# Side-chain variants of an antibody Fv against the sulfur carrier protein ThiS

The target was the sulfur carrier protein ThiS from Castellaniella, with the sequence: MNPDDTNPTPNIITVHVNGQPLTVPAGSSLLQVLTHLTAGAEEVDSGRIATALNGQHIARGLRDQTLLTQGDHITTFEPITGG

The starting antibody Fv, numbered sequentially along its heavy (H:) and light (L:) chains, was: VH: QVQLVQSGAEVKKPGASVKVSCKAFGYTFTLVNIHWVRQAPGQGLEWVGWISTDLGTTRYAQKFQGRVTMTRDTSISTAYMELSRLRSDDTAVYYCARADFFNPVSLNSWGQGTMVTVSS VL: DIQMTQSPSSVSASVGDRVTIACQASQYSGNNLNWYQQRPGKAPQLLIYKASTLQSGVPSRFSGSGSGTDFTLTINSLQPEDFATYYCQQHYLSLFTFGGGTKLEIK

Co-folded model of the target and the binder:
């Protein structure tokens, strides 16, 4: 390993997930971030979890086209279930 | 170049604990998750769990719940797996492996493995 | 729990042969299945992800196919370096599972 390596580092942005800062590649979609955080469980866990971006709900089918920018705030909620 | 370098072999008695380290080189440590996979002598691969290197959150295989703890130190790009209450059937090579941010379900780089031997 | 059934458990073949290895998942996984190669005394290496996509640097004699619960790895024109153990792997609800492995031995 060479610390002087000039290989390009991906542009990195900081977003927040439930108040915690998270470093992600620039241009990541909401779906990509959720898939990363759940190690690929997004298909099932995302069906049980609602998400909001900067206070606005994002429908599950729109997650893949919802691109994140520096400082975005992601909030996840468990949907209310009948007893 | 991407490289994961693990700590050296360990010999332990039943009932002890072991902590294996995995130091990452050649990439931004917090962009990818670290998985731990073990392999008993002559046996197949067995997934132990994973840790989010950025958030520190973990998931463990049910078999290891209550005995395994995965941590990391982002300041030195190092992940750790600690297994407690060791028994002889924990004798195995323990691997760390990483998954890329955009393909988080494929283990595309592996450490060299750490042999842990548990014997009386 | 997801169970992965991998067959055969071993196969003997000669350089130049074509070999097919099967993996069956107990639950539907779409195309979320990966294949790994492990040479004796070495760490596993990723060969194929998403059922059929070759990892960078993997020779084109390797191919993967299948979807859902039934998957195959095919190695055309075996080379000496291909004699190894092969594992399939999938994930479900953030939990990962490997198949039992297929040992490919020189005849």
């Amino acid at each position: 390993m060479n610390p002087d390596d000039t290989n390009p580092t991906p542009n990195i942005i900081t977003v927040h997930v439930n108040g915690q800062p998270l470093t992600v590649p620039a241009g990541s979609s909401l779906l990509q971030v959720l898939t990363h955080l759940t190690a690929g469980a997004e298909e099932v866990d995302s069906g049980r979890i609602a998400t909001a971006l900067n206070g606005q709900h994002i429908a599950r089918g729109l997650r893949d086209q919802t691109l994140l920018t520096q400082g975005d705030h992601i909030t996840t909620f468990e949907p209310i279930t009948g007893g | 170049q991407v490289q994961l370098v693990q700590s050296g072999a360990e010999v332990k008695k039943p009932g002890a604990s072991v902590k294996v380290s995995c130091k990452a080189f050649g990439y931004t440590f917090t962009l990818v998750n670290i998985h731990w996979v073990r392999q008993a002598p002559g046996q197949g691969l067995e997934w132990v769990g994973w840790i989010s290197t950025d958030l520190g959150t973990t998931r463990y295989a049910q078999k290891f719940q209550g005995r395994v703890t995965m941590t990391r130190d982002t300041s030195i790009s190092t992940a750790y797996m600690e297994l407690s209450r060791l028994r002889s059937d924990d004798t195995a090579v323990y691997y760390c492996a990483r998954a890329d941010f955009f393909n988080p379900v494929s283990l595309n780089s592996w450490g060299q493995g750490t042999m842990v031997t548990v014997s009386s | 729990d997801i169970q992965m059934t991998q067959s055969p458990s071993s196969v003997s073949a000669s350089v130049g042969d074509r070999v097919t290895i099967a993996c069956q998942a107990s639950q539907y996984s779409g195309n979320n299945l990966n294949w790994y190669q492990q040479r004796p005394g070495k760490a596993p290496q990723l060969l194929i992800y998403k059922a059929s996509t070759l990892q960078s640097g993997v020779p084109s004699r390797f191919s993967g196919s299948g979807s859902g619960t039934d998957f195959t790895l095919t190695i055309n024109s075996l080379q000496p370096e291909d004699f190894a153990t092969y594992y399939c792997q999938q994930h479900y609800l953030s939990l990962f599972t490997f198949g039992g492995g297929t040992k490919l031995e020189i005849k």

All structures and binding outcomes described here were predicted from models of the complex, and none was measured.

## Step 1: L:Leu93Lys

L:Leu93, in CDR-L3, only grazed the target's Ala41 and was replaced with lysine. The mutation seemed to enhance predicted affinity, and the variant became the baseline, the best design so far and the one on which the next mutation was made. The lysine made marginal contact with target residues Ala41, Val44 and Asp45, while the binding pose shifted and L:Tyr92 came to rest against Val44. A positive charge near Asp45 may have helped, but no salt bridge appeared, and such light contacts did not clearly explain the gain.

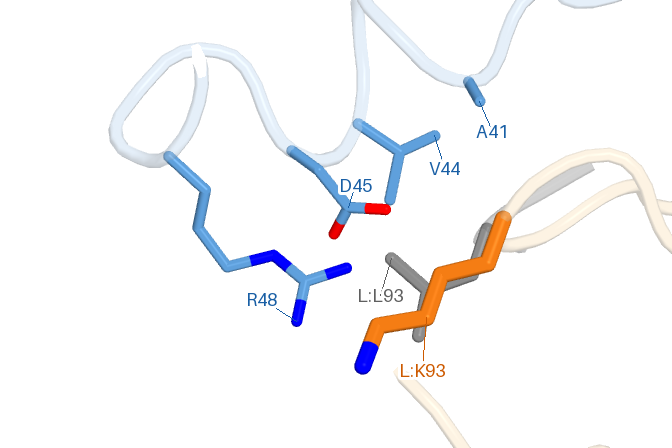
L:Leu93Lys is shown with the old side chain in gray, the new one in orange, and target residues Ala41, Val44, Asp45 and Arg48 in blue. Throughout, dashed lines are the polar contacts of just the one model drawn; the text goes by what most predictions agree on, which may be fewer bonds.

## Step 2: H:Thr58Val

H:Thr58, a CDR-H2 residue without persistent contact with the target, was changed to valine. In terms of predicted binding, the mutation left the Fv roughly on par with the baseline, and it was not kept. Valine did not engage the target either, which probably explained why trading a hydroxyl for a methyl group mattered little.

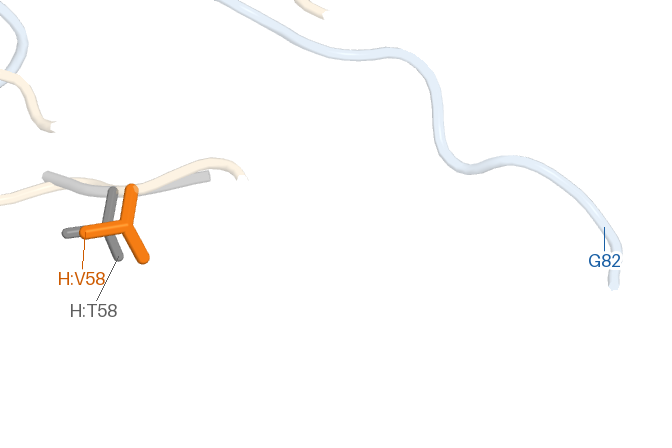
H:Thr58Val is shown with target residue Gly82.

## Step 3: H:Pro104Tyr

Tyrosine replaced H:Pro104 of CDR-H3, which lay against Thr35 and His36 in a target helix. Computed affinity following the mutation turned out far lower, and proline was retained. The variant could not be placed reliably on the target, so its contacts were unknown. A large aromatic ring may not have fitted so close to the helix, and removing proline may also have loosened the loop.

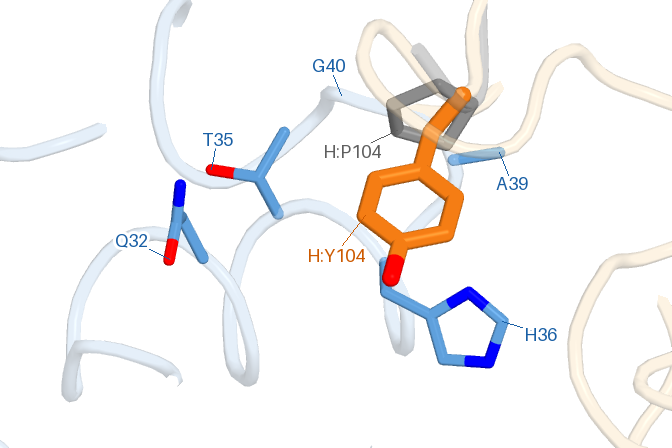
H:Pro104Tyr is overlaid on the baseline pose beside target residues Gln32, Thr35, His36, Ala39 and Gly40.

## Step 4: L:His91Gln

L:His91 of CDR-L3, which in the baseline rested against Gly40 in a target loop, was mutated to glutamine. The change appeared to enhance modelled affinity and was carried forward. Glutamine preserved the packing and formed a hydrogen bond to the Gly40 backbone. Elsewhere, H:Leu31 picked up contact with the target's Pro25 and H:Pro104 with its Ala39, while L:Tyr92 parted from Val44. Glycine leaves its backbone accessible, and a flexible amide plausibly met it more easily than a rigid imidazole ring, although histidine had made such a bond in the starting design.

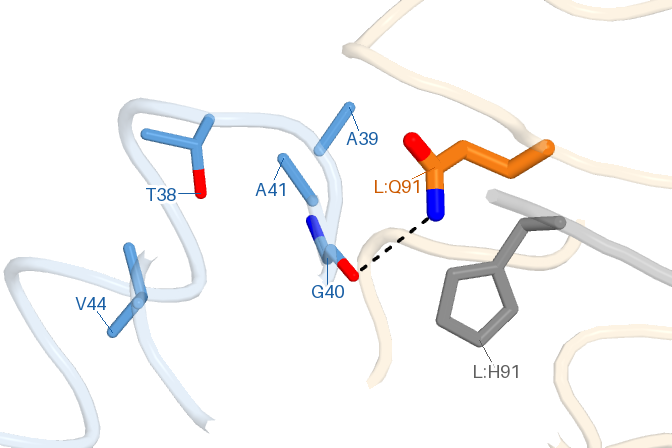
L:His91Gln is shown with target residues Thr38, Ala39, Gly40, Ala41 and Val44.

## Step 5: H:Phe101Thr

H:Phe101 of CDR-H3 bridged Val24 and Pro25 on a target strand and Val33 and His36 on the helix, and it was exchanged for threonine. For binding the target, this was predicted to make the Fv far inferior to the baseline, which stayed as it was. No dependable model of the complex emerged. A small, polar side chain presumably could not fill the largely nonpolar space that the ring had occupied between strand and helix.

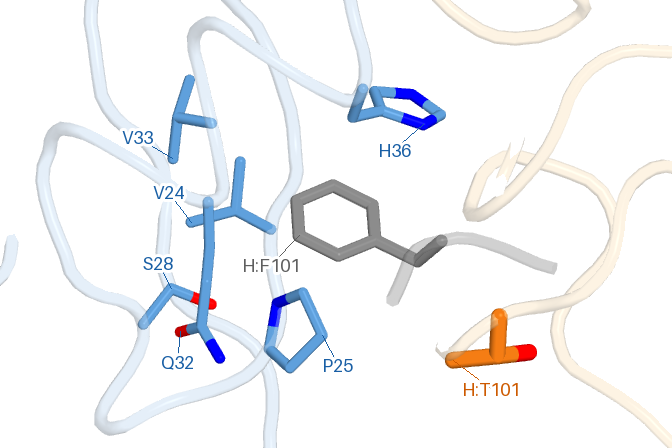
H:Phe101Thr is overlaid on the baseline pose among target residues Val24, Pro25, Val33 and His36.

## Step 6: L:Tyr28Asn

Asparagine was substituted for L:Tyr28, a CDR-L1 residue that had no lasting contact with the target. Predicted affinity turned out essentially unchanged, and the baseline kept its tyrosine. Asparagine likewise stayed out of the interface, suggesting that neither ring nor amide had much to contribute here.

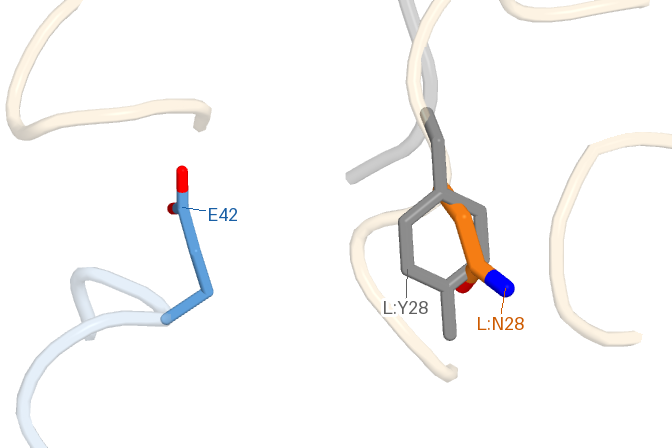
L:Tyr28Asn is shown with target residue Glu42.

## Step 7: H:Phe101Val

H:Phe101, seated against the target's Val24, Pro25, Val33 and His36, was next changed to valine. The mutation seemed to diminish computed affinity sharply and was discarded. As with threonine, the binding geometry was too uncertain for contacts to be read. Valine resembles threonine in shape but is nonpolar, so the pair implied that hydrophobic character alone was insufficient, and that the site needed the reach or flat face of the ring.

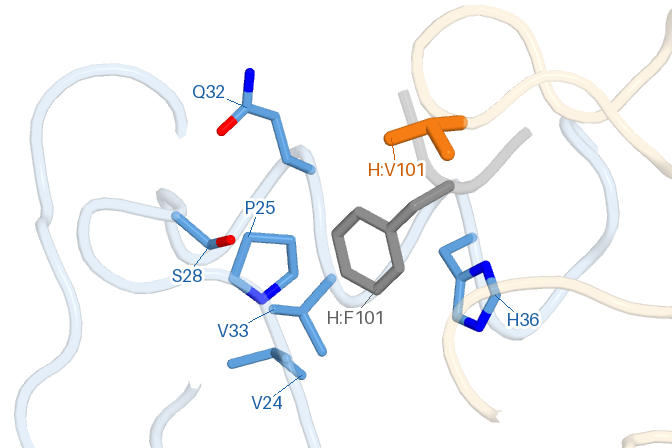
H:Phe101Val is superimposed on the baseline pose with target residues Val24, Pro25, Val33 and His36.

## Step 8: H:Phe102Tyr

The neighbouring H:Phe102, which leaned on the target's Pro25 and Gln32, was replaced with tyrosine. In terms of modelled binding, the variant was about level with the baseline and was not adopted. Tyrosine held the same partners. L:Lys50 gained a salt bridge to the target's Glu43 and L:Gln91 a contact with its Ala41, whereas H:Phe101 lost touch with Val33. The shared ring probably did the work at this position, with the hydroxyl tolerated but bringing no net benefit.

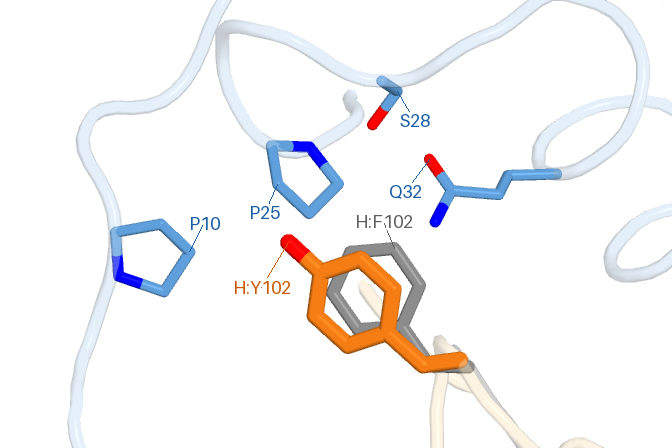
H:Phe102Tyr is shown with target residues Pro10, Pro25, Ser28 and Gln32.

## Step 9: L:Gln91Thr

Threonine took the place of L:Gln91, which lay against the target's Gly40 and hydrogen-bonded to its backbone. Predicted affinity after this mutation came out lower, so glutamine remained. Threonine only brushed Gly40 and Ala41. The hydrogen bond from L:Ser94 to the target's Thr38 backbone also disappeared, as did the contact between H:Leu31 and Pro25. Although polar, threonine was likely too short to reach the target loop as glutamine and histidine had.

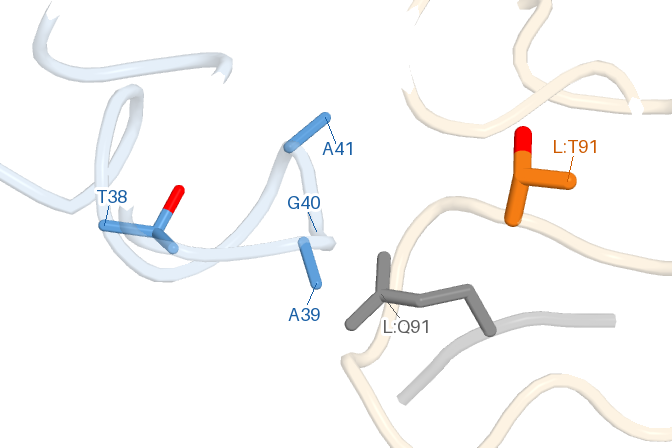
L:Gln91Thr is shown beside target residues Thr38, Ala39, Gly40 and Ala41.

## Step 10: L:Ser94His

L:Ser94 of CDR-L3, hydrogen-bonded to the backbone of Thr38 at the end of the target helix, was mutated to histidine. The substitution appeared to diminish predicted affinity greatly, and serine was kept. The modelling gave no trustworthy arrangement of the two proteins. A small hydroxyl can approach a backbone closely, and the bulkier imidazole may have both broken that bond and crowded the helix end.

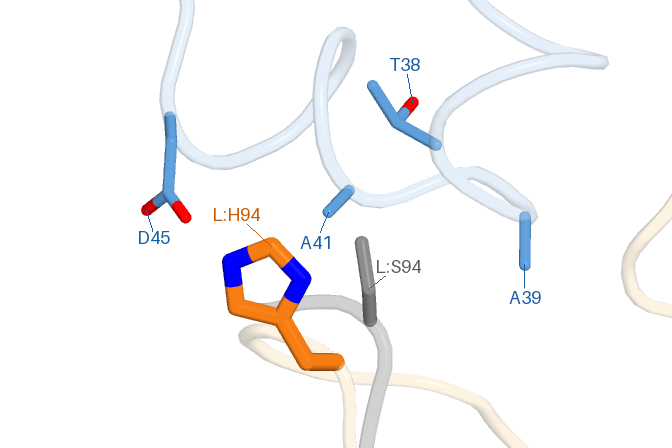
L:Ser94His is shown with target residues Thr38, Ala39, Ala41 and Asp45.

## Step 11: L:Gln91Trp

L:Gln91, with its packing and backbone hydrogen bond at the target's Gly40, was changed to tryptophan. As a binder, the resulting Fv was predicted to be far inferior to the baseline, and it was set aside. Its position on the target remained unresolved. The indole was probably too large to sit against the loop, which, taken with the threonine result, pointed to a narrow range of acceptable sizes.

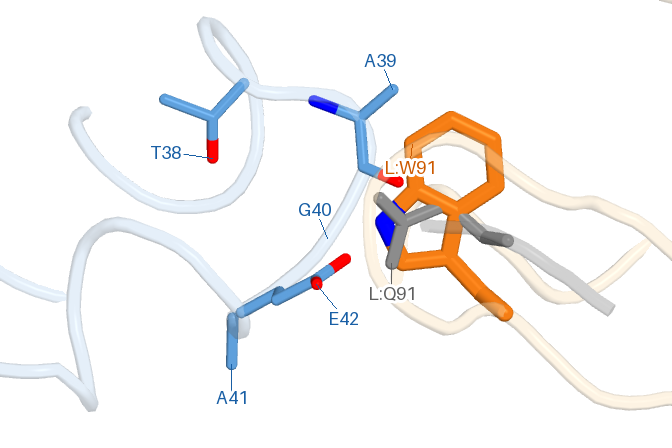
L:Gln91Trp is shown with target residues Thr38, Ala39, Gly40, Ala41 and Glu42.

## Step 12: H:Phe102Ser

Serine replaced H:Phe102, whose ring lay against the target's Pro25 and Gln32. Computed affinity turned out much lower, and phenylalanine was retained. Serine found no stable partner on the target, the pose moved, and H:Phe101 acquired a contact with the target's Ser28. Since tyrosine had been tolerated, the loss most likely reflected the missing aromatic surface rather than the arrival of a hydroxyl.

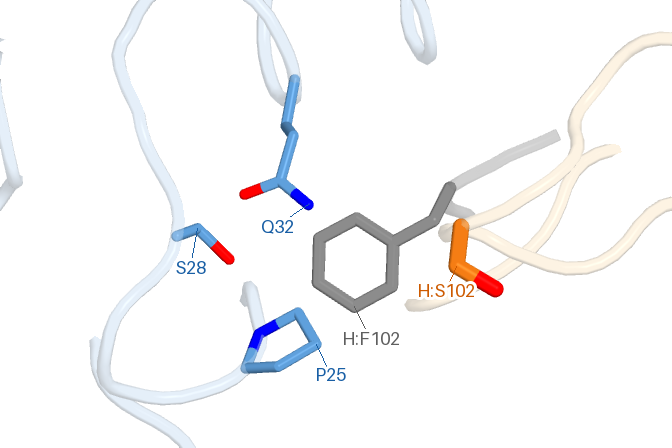
H:Phe102Ser is shown with target residues Pro25, Ser28 and Gln32.

## Step 13: H:Ser52Asn

H:Ser52 of CDR-H2, which made no sustained contact with the target, was changed to asparagine. The mutation seemed to enhance predicted affinity and entered the baseline. Asparagine formed a hydrogen bond with the target's His36, and L:Gln91 gained packing against Ala41. The longer side chain apparently spanned a gap that serine could not, giving a further polar partner to a histidine already held by H:Asn33, H:Phe101 and H:Pro104.

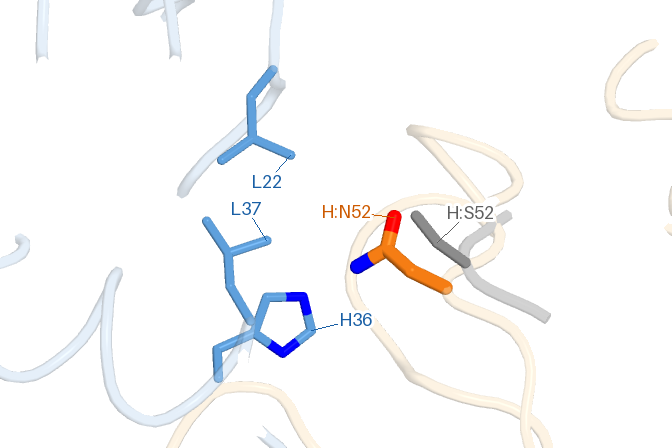
H:Ser52Asn is shown with target residues Leu22, His36 and Leu37.

## Step 14: H:Leu31His

Histidine was introduced in place of H:Leu31 of CDR-H1, which nestled against Ile12, Thr23, Val24 and Pro25 on the target's strands. In terms of computed binding, this made the Fv inferior to the baseline, so leucine stayed. Histidine retained only the contact with Pro25. Its flat, polar ring presumably matched this mostly nonpolar patch less well than a branched aliphatic side chain.

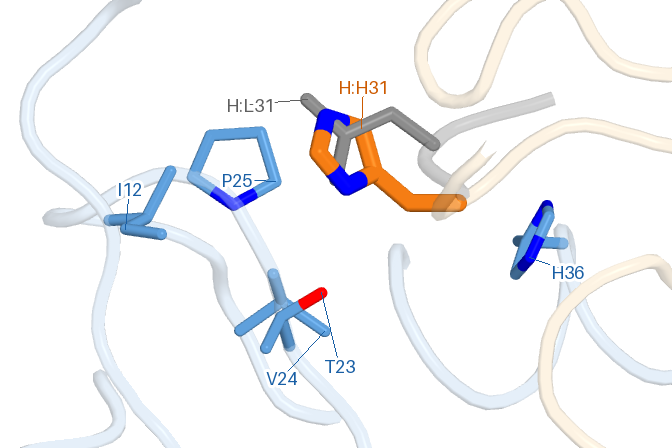
H:Leu31His is shown with target residues Ile12, Thr23, Val24, Pro25 and His36.

## Step 15: L:Lys93Leu

L:Lys93, by then in glancing contact with the target's Ala41 and Asp45, was returned to leucine. Predicted affinity following the reversal proved about the same, and the baseline kept lysine. Leucine merely skimmed Ala41. The advantage of lysine in step 1 may therefore have depended on the rest of the design, which had since changed, but the contacts did not settle the matter.

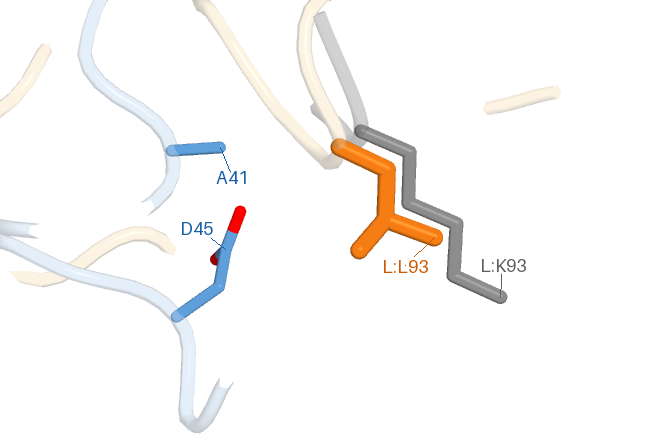
L:Lys93Leu is shown with target residues Ala41 and Asp45.

## L:Leu93Lys, L:His91Gln and H:Ser52Asn in combination

The best design of the series carried these three mutations and was predicted to bind far better than the starting Fv. Its sequence was: VH: QVQLVQSGAEVKKPGASVKVSCKAFGYTFTLVNIHWVRQAPGQGLEWVGWINTDLGTTRYAQKFQGRVTMTRDTSISTAYMELSRLRSDDTAVYYCARADFFNPVSLNSWGQGTMVTVSS VL: DIQMTQSPSSVSASVGDRVTIACQASQYSGNNLNWYQQRPGKAPQLLIYKASTLQSGVPSRFSGSGSGTDFTLTINSLQPEDFATYYCQQQYKSLFTFGGGTKLEIK

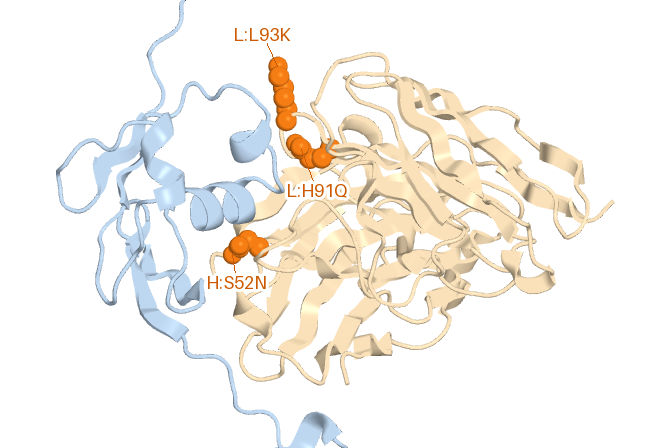
The whole final complex is shown with the target in pale blue, the binder in pale orange, and the side chains that differ from the start as orange spheres.

In this confidently modelled complex, the heavy chain covered the target's strands and adjoining helix, while the light chain followed the stretch from Thr38 to Val44. Among the untested positions, H:Trp50 lay against the target's Thr38 and Ala39, H:Asn33 and H:Asp54 bonded to its backbone at His36 and Thr23 respectively, and L:Lys50 paired with its Glu43.

The predictions favored a largely nonpolar core around the target's Pro25 and helix, made of leucine at H:31, phenylalanine at H:101, an aromatic ring at H:102 and the compact proline at H:104. Around it they favored polar side chains of suitable length: asparagine at H:52 for His36, serine at L:94 for the Thr38 backbone, and glutamine at L:91. That glutamine lay along Ala39, Gly40 and Ala41 in the final model without its earlier hydrogen bond, so its fit may have mattered more than the bond. The mutations at H:58 and L:28 made little difference, and lysine at L:93 helped only in the starting context. The predictions disfavored shrinking either CDR-H3 phenylalanine, placing a polar ring at H:31, shortening L:91, and introducing bulky rings at H:104, L:91 or L:94, where the binder ran close to the target.